A single arginine, the only positively charged side chain in the site, sat in a loop beside a stretch of mostly hydrophobic strands. This surface belonged to the target, 2-heptaprenyl-1,4-naphthoquinone methyltransferase from Eubacteriales, of which the sequence here may be one domain. The binder was a nanobody of 114 residues. Nothing was measured experimentally: all structures and effects on binding were computational predictions.

Target sequence: MIFNIVNHLVKGSTDNIPLSDDSIDIVLASLILHEVQPLSRTMRQINRVLKENGQLLCLEYEKSEGAMDGPPLHIRVPSSVMEQELEKAGLNVTQKVFFRDNLYVITAKK

Starting nanobody: QVQLQESGGGLVQAGGSLRLSCAASGSLNDSNTMGWYRQAPGKQREFVAISLLGITIYAGSVKGRFTISRDNAKNTVYLQMNSLEPEDTAVYYCNVFLGSGPYWGQGTQVTVSA

The predicted pose of the binder on its target:
Amino acid sequence: MIFNIVNHLVKGSTDNIPLSDDSIDIVLASLILHEVQPLSRTMRQINRVLKENGQLLCLEYEKSEGAMDGPPLHIRVPSSVMEQELEKAGLNVTQKVFFRDNLYVITAKK
Amino acid sequence: QVQLQESGGGLVQAGGSLRLSCAASGSLNDSNTMGWYRQAPGKQREFVAISLLGITIYAGSVKGRFTISRDNAKNTVYLQMNSLEPEDTAVYYCNVFLGSGPYWGQGTQVTVSA
């Protein structure tokens, strides 16, 4: 799994991100968070590596019928669940926006 | 494969404005993240602004002063920089993220004099 991090491209497990605490300005998680389990562990790692006021941008497919592209419906994470998991991990959701093709973007701040 | 070319940097007095451009060659779409980053001497490269699907995110230090915009027909991203301060002095890099990883331009120098 590859994170897109402002200062670094990181390859590795989301269960243990090989970066220091409070070191990263922004994490981009594009079409990847539906592949991790448990999501809560990955979210805690993301929160750990973000600086204070650091940000996460998450792009995923909504769990709804009608999308022709993207992962199988059963592994998709509903936007409401993603929002709950971010808040449980200590990240404050700042935007939730829906787009064509059942895409959603959630942004969050540490 | 993408090649990026920044332009528009230069020397400006504090309070002034500059507009940076970054032209991308290759196939991009509006679901690819494009952005601006900067690196001052002796510091790590830091986030300035990104654009994805019309959503914009700014670093706190530039919010309200800088505006990212995008012309998908030209595969070009812009950074309008207003109310420039000496602390904005840096090499500014354009970036795009594709599935194969990030691509960076060569950078353009911005120098803000007191």
């Amino acid at each position: 799994m590859i994170f897109n991090i402002v200062n670094h491209l990181v390859k590795g497990s989301t269960d243990n991100i090989p970066l220091s605490d409070d070191s990263i300005d922004i994490v981009l998680a594009s079409l990847i968070l539906h592949e991790v389990q448990p999501l809560s562990r990955t979210m805690r790692q993301i929160n750990r590596v973000l600086k204070e006021n650091g940000q996460l941008l998450c792009l995923e497919y909504e769990k709804s019928e009608g999308a022709m592209d993207g992962p199988p419906l059963h592994i998709r994470v509903p936007s409401s669940v993603m929002e709950q998991e971010l808040e449980k991990a200590g990240l404050n959701v700042t935007q939730k926006v829906f787009f064509r093709d059942n895409l959603y973007v959630i942004t969050a701040k540490k | 494969q993408v090649q990026l070319q920044e332009s528009g940097g230069g020397l400006v007095q504090a309070g002034g404005s500059l507009r940076l451009s970054c032209a991308a060659s290759g196939s991009l779409n509006d679901s690819n993240t494009m952005g601006w980053y900067r690196q001052a001497p002796g510091k790590q490269r830091e986030f300035v602004a990104i654009s994805l699907l019309g959503i914009t995110i700014y670093a706190g230090s530039v919010k309200g002063r800088f505006t990212i915009s995008r012309d998908n027909a030209k595969n070009t991203v812009y950074l309008q920089m207003n109310s420039l301060e000496p602390e904005d002095t840096a090499v500014y890099y354009c970036n795009v993220f594709l599935g194969s990883g990030p691509y960076w331009g060569q950078g353009t120098q911005v120098t803000v004099s007191a």

Numbering ran sequentially along each chain and followed no antibody scheme. At the start, the nanobody's CDR1 formed a salt bridge with the arginine, target Arg100. CDR2 lay across the strands, CDR3 reached target Asn4, Leu9 and Leu28, and framework residues Tyr37 and Phe47 rested on target Val6 and Ile26, respectively. Each round made substitutions in the nanobody and compared the result with the reference, the best design up to that point.

Round 1 combined Ile50Tyr/Ile55Phe in CDR2. Ile50 had packed against target Ile26, and Ile55 against target Val97, Phe99 and Val105. The variant scored below the reference. It could not be placed on the target with confidence, so its contacts were unknown. Two aromatic rings may have been too bulky for this close-lying loop.

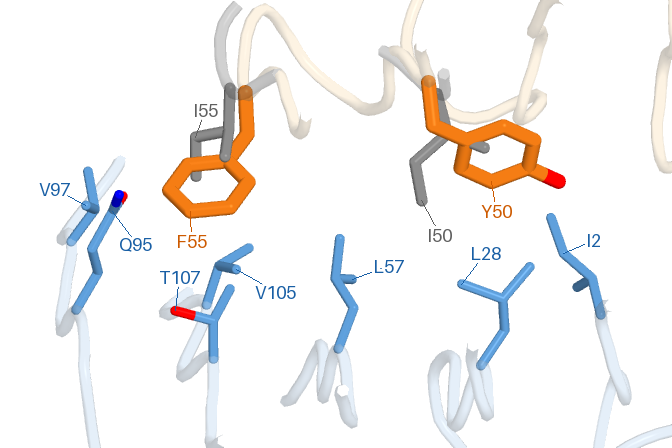
Ile50Tyr/Ile55Phe near target Leu28, Leu57, Val97 and Val105, with old side chains in gray, new ones in orange and target residues in blue. In every panel, a dashed line is a polar contact in that particular model; a bond that most other predictions lack is treated as absent in the text.

Round 2 changed only the residue resting on target Ile26, with Ile50Phe. By the model, this design was less likely to bind. Again no reliable binding geometry emerged. One ring at position 50 was enough to do harm even without tyrosine's hydroxyl, which suggested a problem of size or shape.

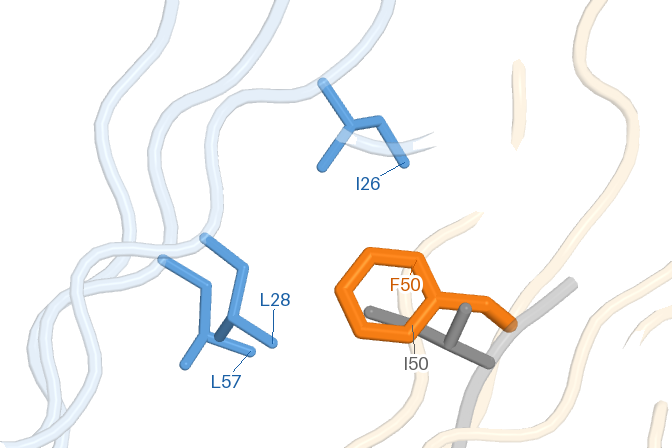
Ile50Phe with target Ile26, Leu28 and Leu57.

In round 3, Ile55Val removed one carbon from the side chain covering target Val97, Phe99 and Val105. The modelled interface improved, and this design became the reference. Valine kept all three partners, while binder Ile57 gained a contact with target Gln55. The shorter branched side chain may have let CDR2 settle more comfortably on the strands.

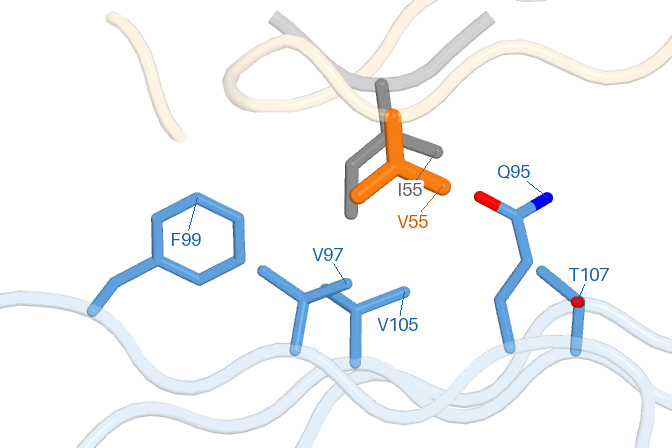
Ile55Val with target Val97, Phe99 and Val105.

Round 4 paired Thr56Asn/Pro102Leu. In CDR2, the backbone of Thr56 had been hydrogen-bonded to target Gln95; in CDR3, Pro102 had lain against target Leu9. The design scored level with the reference and was set aside. Asn56 retained the bond, as a backbone interaction would allow, while Leu102 only grazed target Asn4, Val6 and Leu9.

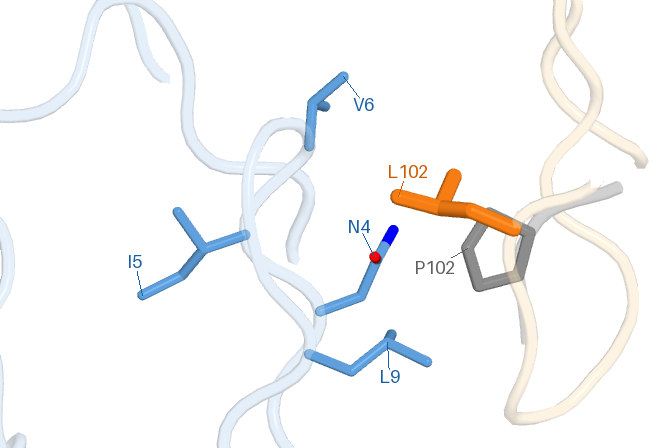
Pro102Leu with target Asn4, Val6 and Leu9.

Round 5 introduced Ser31Leu/Leu53Ala. Ser31 in CDR1 had scarcely reached target Leu59, and Leu53 in CDR2 had leaned on target Phe99. The pair scored above the reference, and both substitutions were carried forward. Binder Leu31 now packed against target Leu59 and Phe99. Ala53 still met that phenylalanine, though Val55 no longer did. Plausibly the new leucine covered a hydrophobic patch while alanine made room, but their contributions could not be separated here.

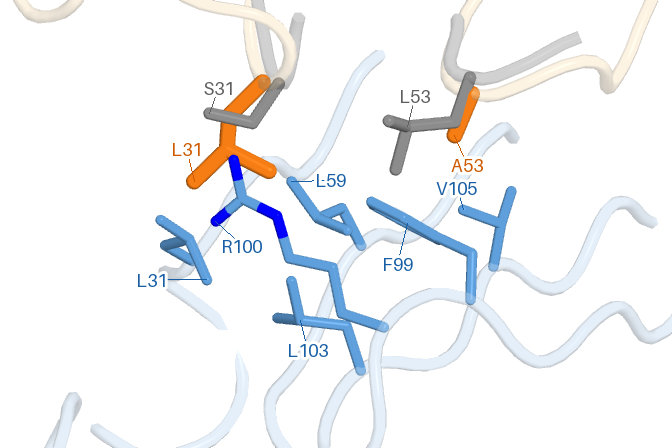
Ser31Leu/Leu53Ala with target Leu59, Phe99 and Leu103.

Round 6 altered CDR3 with Phe97Met/Gly101Tyr. Phe97 had contacted target Asn4 and Leu28, and Gly101 had just brushed target Leu9. The predicted likelihood of binding hardly moved, and the reference stayed. Met97 touched the same two residues only lightly, and Tyr101 found no lasting partner, suggesting that these positions contributed little.

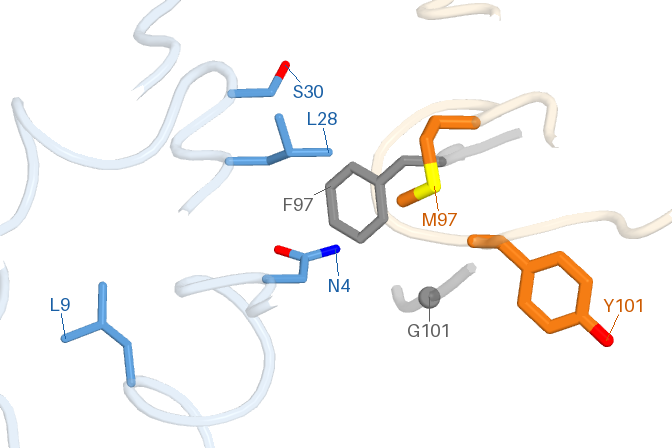
Phe97Met/Gly101Tyr with target Asn4, Leu9 and Leu28.

Round 7 applied Leu31Trp to the binder side chain lying on target Leu59 and Phe99. The modelled interface deteriorated. Tryptophan kept both contacts and added target Leu103, so the contacts alone did not explain the loss. Its broad, rigid ring may have fitted the patch less well than leucine.

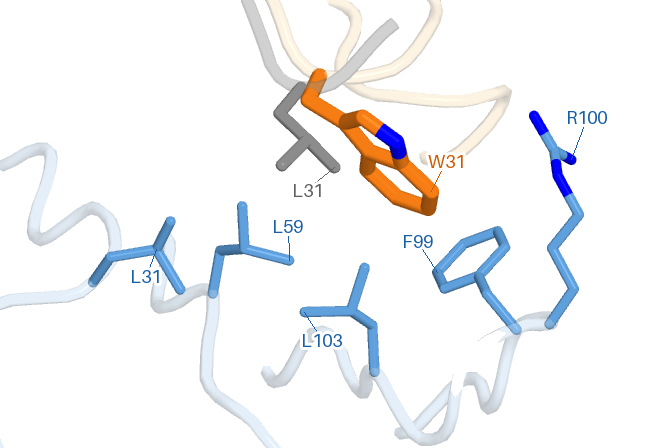
Leu31Trp with target Leu59, Phe99 and Leu103.

In round 8, CDR2 received Val55Asn/Tyr58Asn. Val55 had sat on target Val97 and Val105, and Tyr58 had made a backbone hydrogen bond with target Gln55. The design scored far below the reference. Asn55 kept target Val105 and hydrogen-bonded to target Gln95, but lost target Val97. The backbone bonds of positions 56 and 58 both disappeared, leaving Asn58 in faint contact with target Gln55. Burying a polar amide among valines is generally costly and may have shifted the loop, although either substitution could have been responsible.

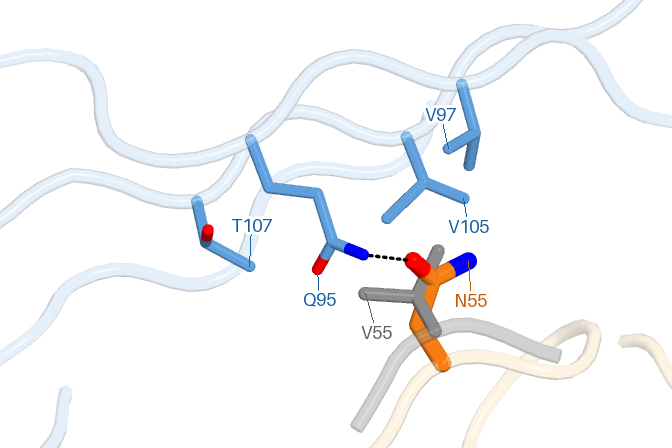
Val55Asn with target Gln95, Val97 and Val105.

Round 9 joined Asp30Thr/Phe97Leu. Asp30 in CDR1 had supplied the salt bridge to target Arg100, and Phe97 had met target Asn4 and Leu28. By the model, binding became less likely. Thr30 held no steady contact, and Leu97 kept only target Leu28. Elsewhere, binder Leu31 reached target Leu103 and Ile50 reached target Leu28. The lost charge pair was one possible cause, but neither substitution was tested alone.

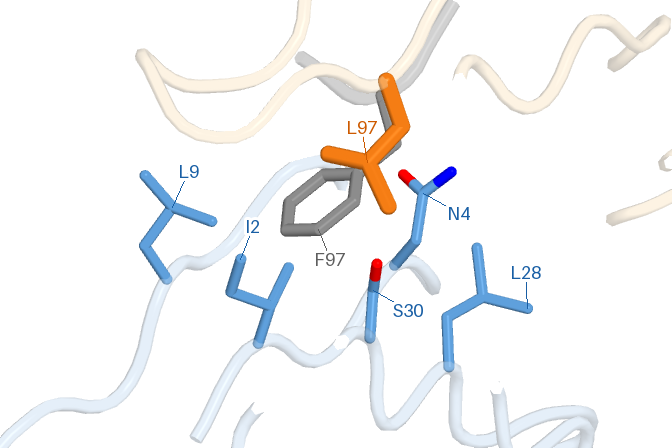
Phe97Leu with target Asn4, Leu9 and Leu28.

Round 10 placed Leu31Asn at the binder's contact with target Leu59 and Phe99. It scored below the reference. Asparagine merely skimmed target Ser30, Leu31 and Leu59 and lost the phenylalanine. A new backbone hydrogen bond from binder Arg45 to target Asn7, and packing of Ile50 on target Leu28, did not compensate. Because asparagine is close to leucine in size, the result suggested that hydrophobic character mattered here.

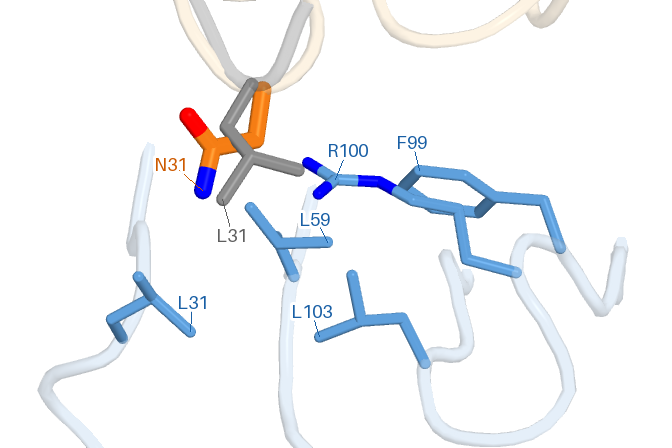
Leu31Asn with target Leu31, Leu59 and Phe99.

Round 11 tested Ala53Pro, where alanine had touched target Phe99. The modelled interface deteriorated. Proline kept that contact, so the cause was not evident. Its ring restricts the backbone and removes an amide hydrogen, either of which might have disturbed the CDR2 turn.

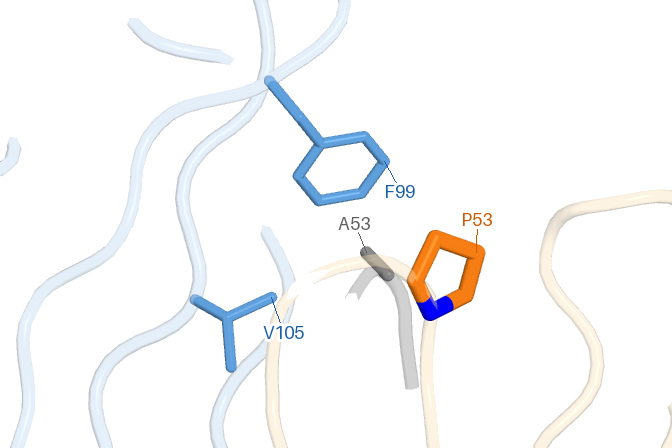
Ala53Pro with target Phe99 and Val105.

Round 12 brought together Asp30Ala/Pro102Ile, replacing the binder's partners for target Arg100 and Leu9. The design scored about even with the reference and was not kept. Ala30 barely reached target Phe99 and Arg100, Ile102 packed against target Asn4 and Leu9, and binder Phe97 picked up target Ser30. Either the salt bridge was dispensable or the added packing offset its loss, which also cautioned against blaming it alone for round 9.

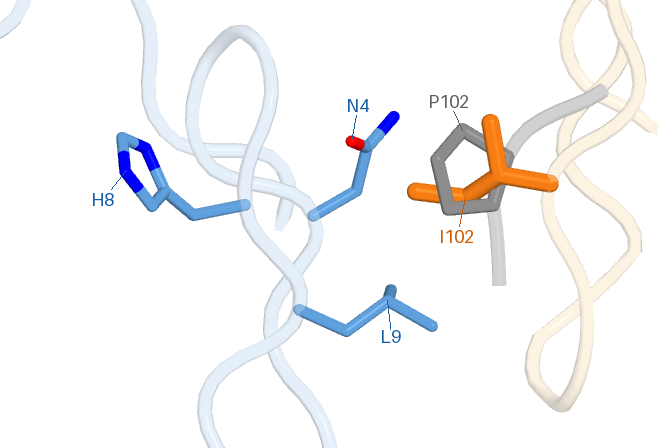
Pro102Ile with target Asn4, His8 and Leu9.

Round 13 made Ile57Phe/Ser100Val. Ile57 in CDR2 had lain on target Ile26, Leu57 and Thr107, whereas Ser100 in CDR3 had no stable partner. By the model, the variant was much less likely to bind. Phe57 contacted target Ile26 and Gln55 but lost target Leu57 and Thr107. Val100 grazed target Asn7, and Ile50 gained target Leu28. Crowding by the ring seemed the likelier cause, though the pairing left this unproven.

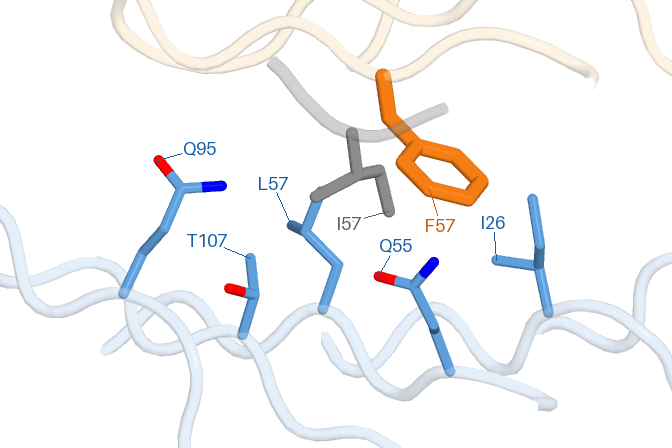
Ile57Phe with target Ile26, Gln55, Leu57 and Thr107.

Round 14 tried Leu31Trp/Ser100Arg, changing the leucine on target Leu59 and Phe99 along with the unengaged serine. The pair scored below the reference. Trp31 made the same contacts as in round 7, and binder Arg100 only brushed target Leu9. The tryptophan was probably enough to account for the result, and the arginine did not rescue it.

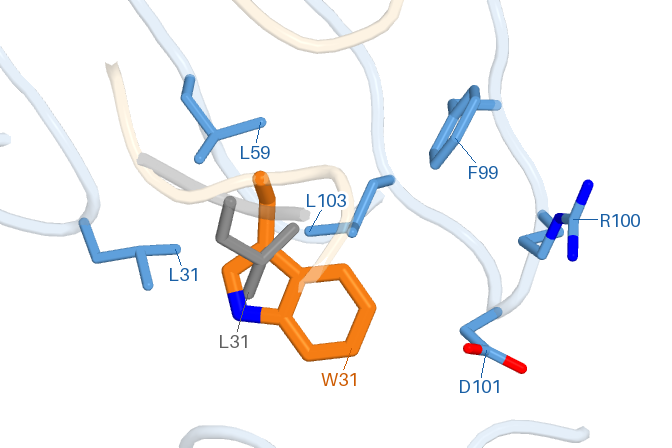
Leu31Trp with target Leu59, Phe99 and Leu103.

In round 15, Ile57Val shortened the binder side chain resting on target Ile26, Leu57 and Thr107. The modelled interface improved, making this the new reference. Val57 packed against target Gln55 and Thr107, giving up the other two partners. Contacts did not explain the gain, but, as at position 55, a smaller branched residue may have seated the loop better.

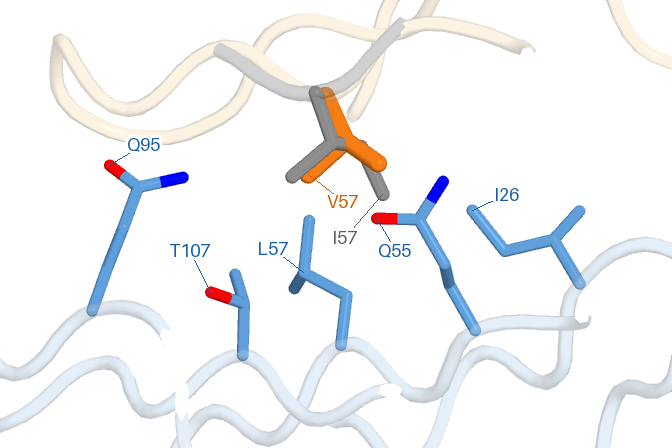
Ile57Val with target Ile26, Gln55, Leu57 and Thr107.

Round 16 examined Phe97Val, with the phenylalanine now packing only against target Asn4. The design scored much the same, and the reference stood. Valine contacted both target Asn4 and Leu28, so an aromatic ring appeared unnecessary here.

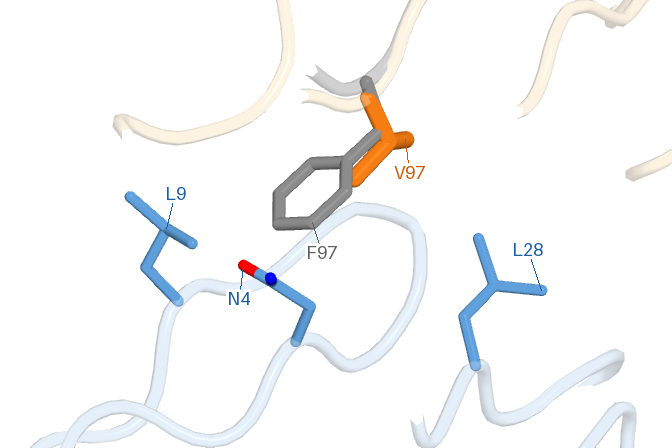
Phe97Val with target Asn4, Leu9 and Leu28.

Round 17 put Gly101Asp at a CDR3 position that by then had no steady contact. The modelled interface was essentially unchanged, and the substitution was dropped. Aspartate found no partner either, and its charge presumably stayed in solvent.

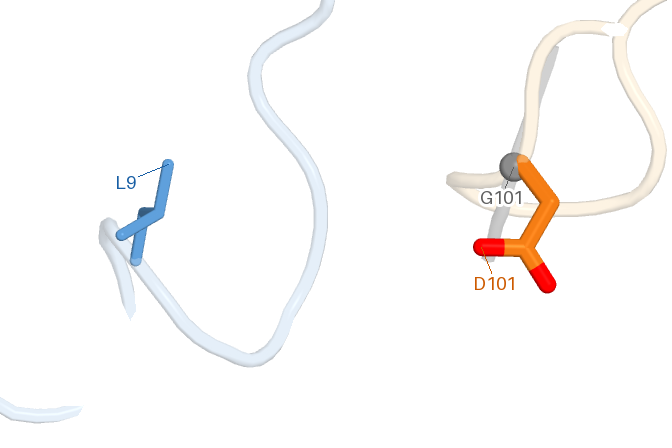
Gly101Asp with target Leu9.

Round 18 introduced Leu52Tyr in CDR2, where leucine had covered target Leu57 and Leu59. The model judged binding less likely. Tyrosine kept both partners, added target Leu28 and hydrogen-bonded to target Ser30. Binder Phe97 gained target Ile5 and Asn7, while Val57 exchanged target Thr107 for Leu57. These shifts suggested that the ring nudged the nanobody into a poorer fit despite its extra contacts.

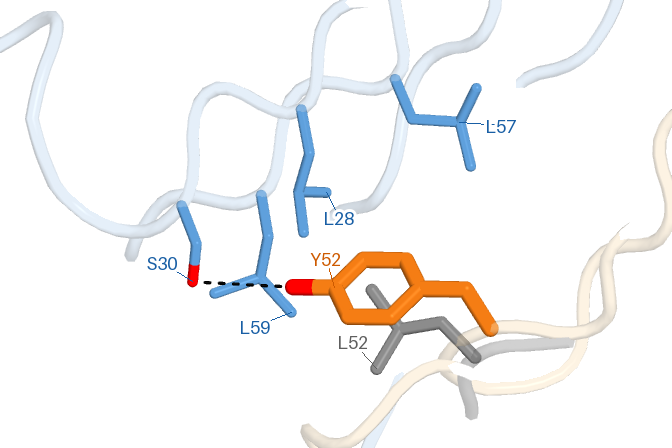
Leu52Tyr with target Leu28, Ser30, Leu57 and Leu59.

In round 19, Asp30Glu lengthened the acid that paired with target Arg100 and lay against target Phe99. It scored on a par with the reference and was not adopted. Glutamate preserved both interactions and also packed along the arginine, while binder Leu31 reached target Leu103. Either acid seemed able to serve this flexible partner.

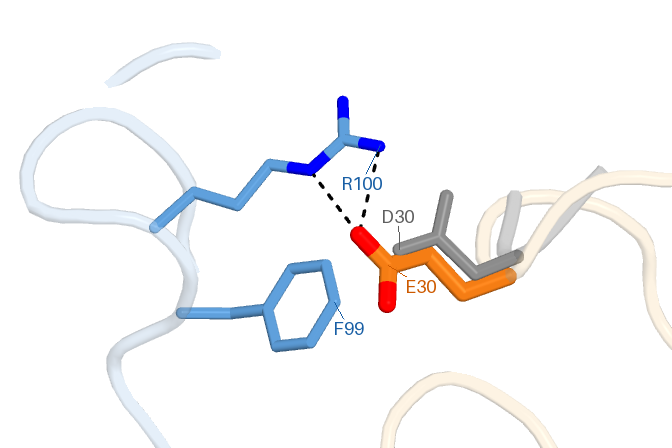
Asp30Glu with target Phe99 and Arg100.

The best design overall came from round 15 and carried Ser31Leu/Leu53Ala/Ile55Val/Ile57Val. It scored far above the starting nanobody, although its predicted interface was only moderately confident.

Final nanobody: QVQLQESGGGLVQAGGSLRLSCAASGSLNDLNTMGWYRQAPGKQREFVAISLAGVTVYAGSVKGRFTISRDNAKNTVYLQMNSLEPEDTAVYYCNVFLGSGPYWGQGTQVTVSA

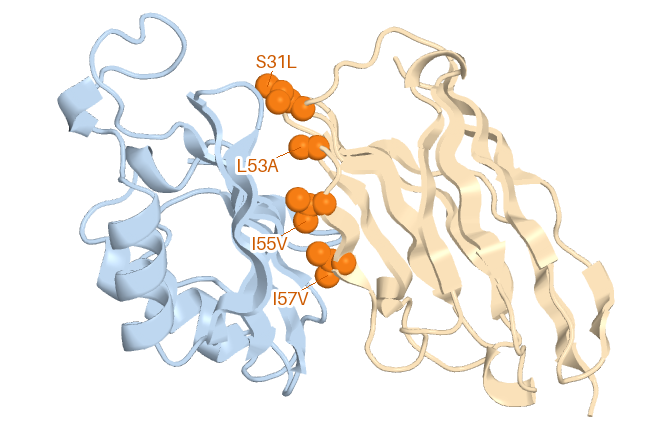
The whole final complex, with the target in pale blue, the nanobody in pale orange and side chains that differ from the start as orange spheres.

Taken together, the predictions favored compact aliphatic side chains in CDR1 and CDR2 against this target's strands. Binder position 31 did best with leucine on target Leu59 and Phe99, beside an alanine at 53. Valine suited position 55, over target Val97 and Val105, and position 57, against target Gln55 and Thr107. Ile50, finally on target Leu28, and Leu52, on target Leu57 and Leu59, were worth keeping, as were the backbone hydrogen bonds from positions 56 and 58 to target Gln95 and Gln55. Either acid at position 30 paired with target Arg100, though it was not clearly essential, and CDR3 tolerated several changes without benefiting.

The predictions disfavored aromatic rings at binder positions 31, 50 and 52, asparagine at 31 and proline at 53. On the less certain evidence of paired substitutions, they also disfavored rings at 55 and 57 and asparagines at 55 and 58. Above all, they appeared to reward a close hydrophobic fit more than added bulk or extra contacts.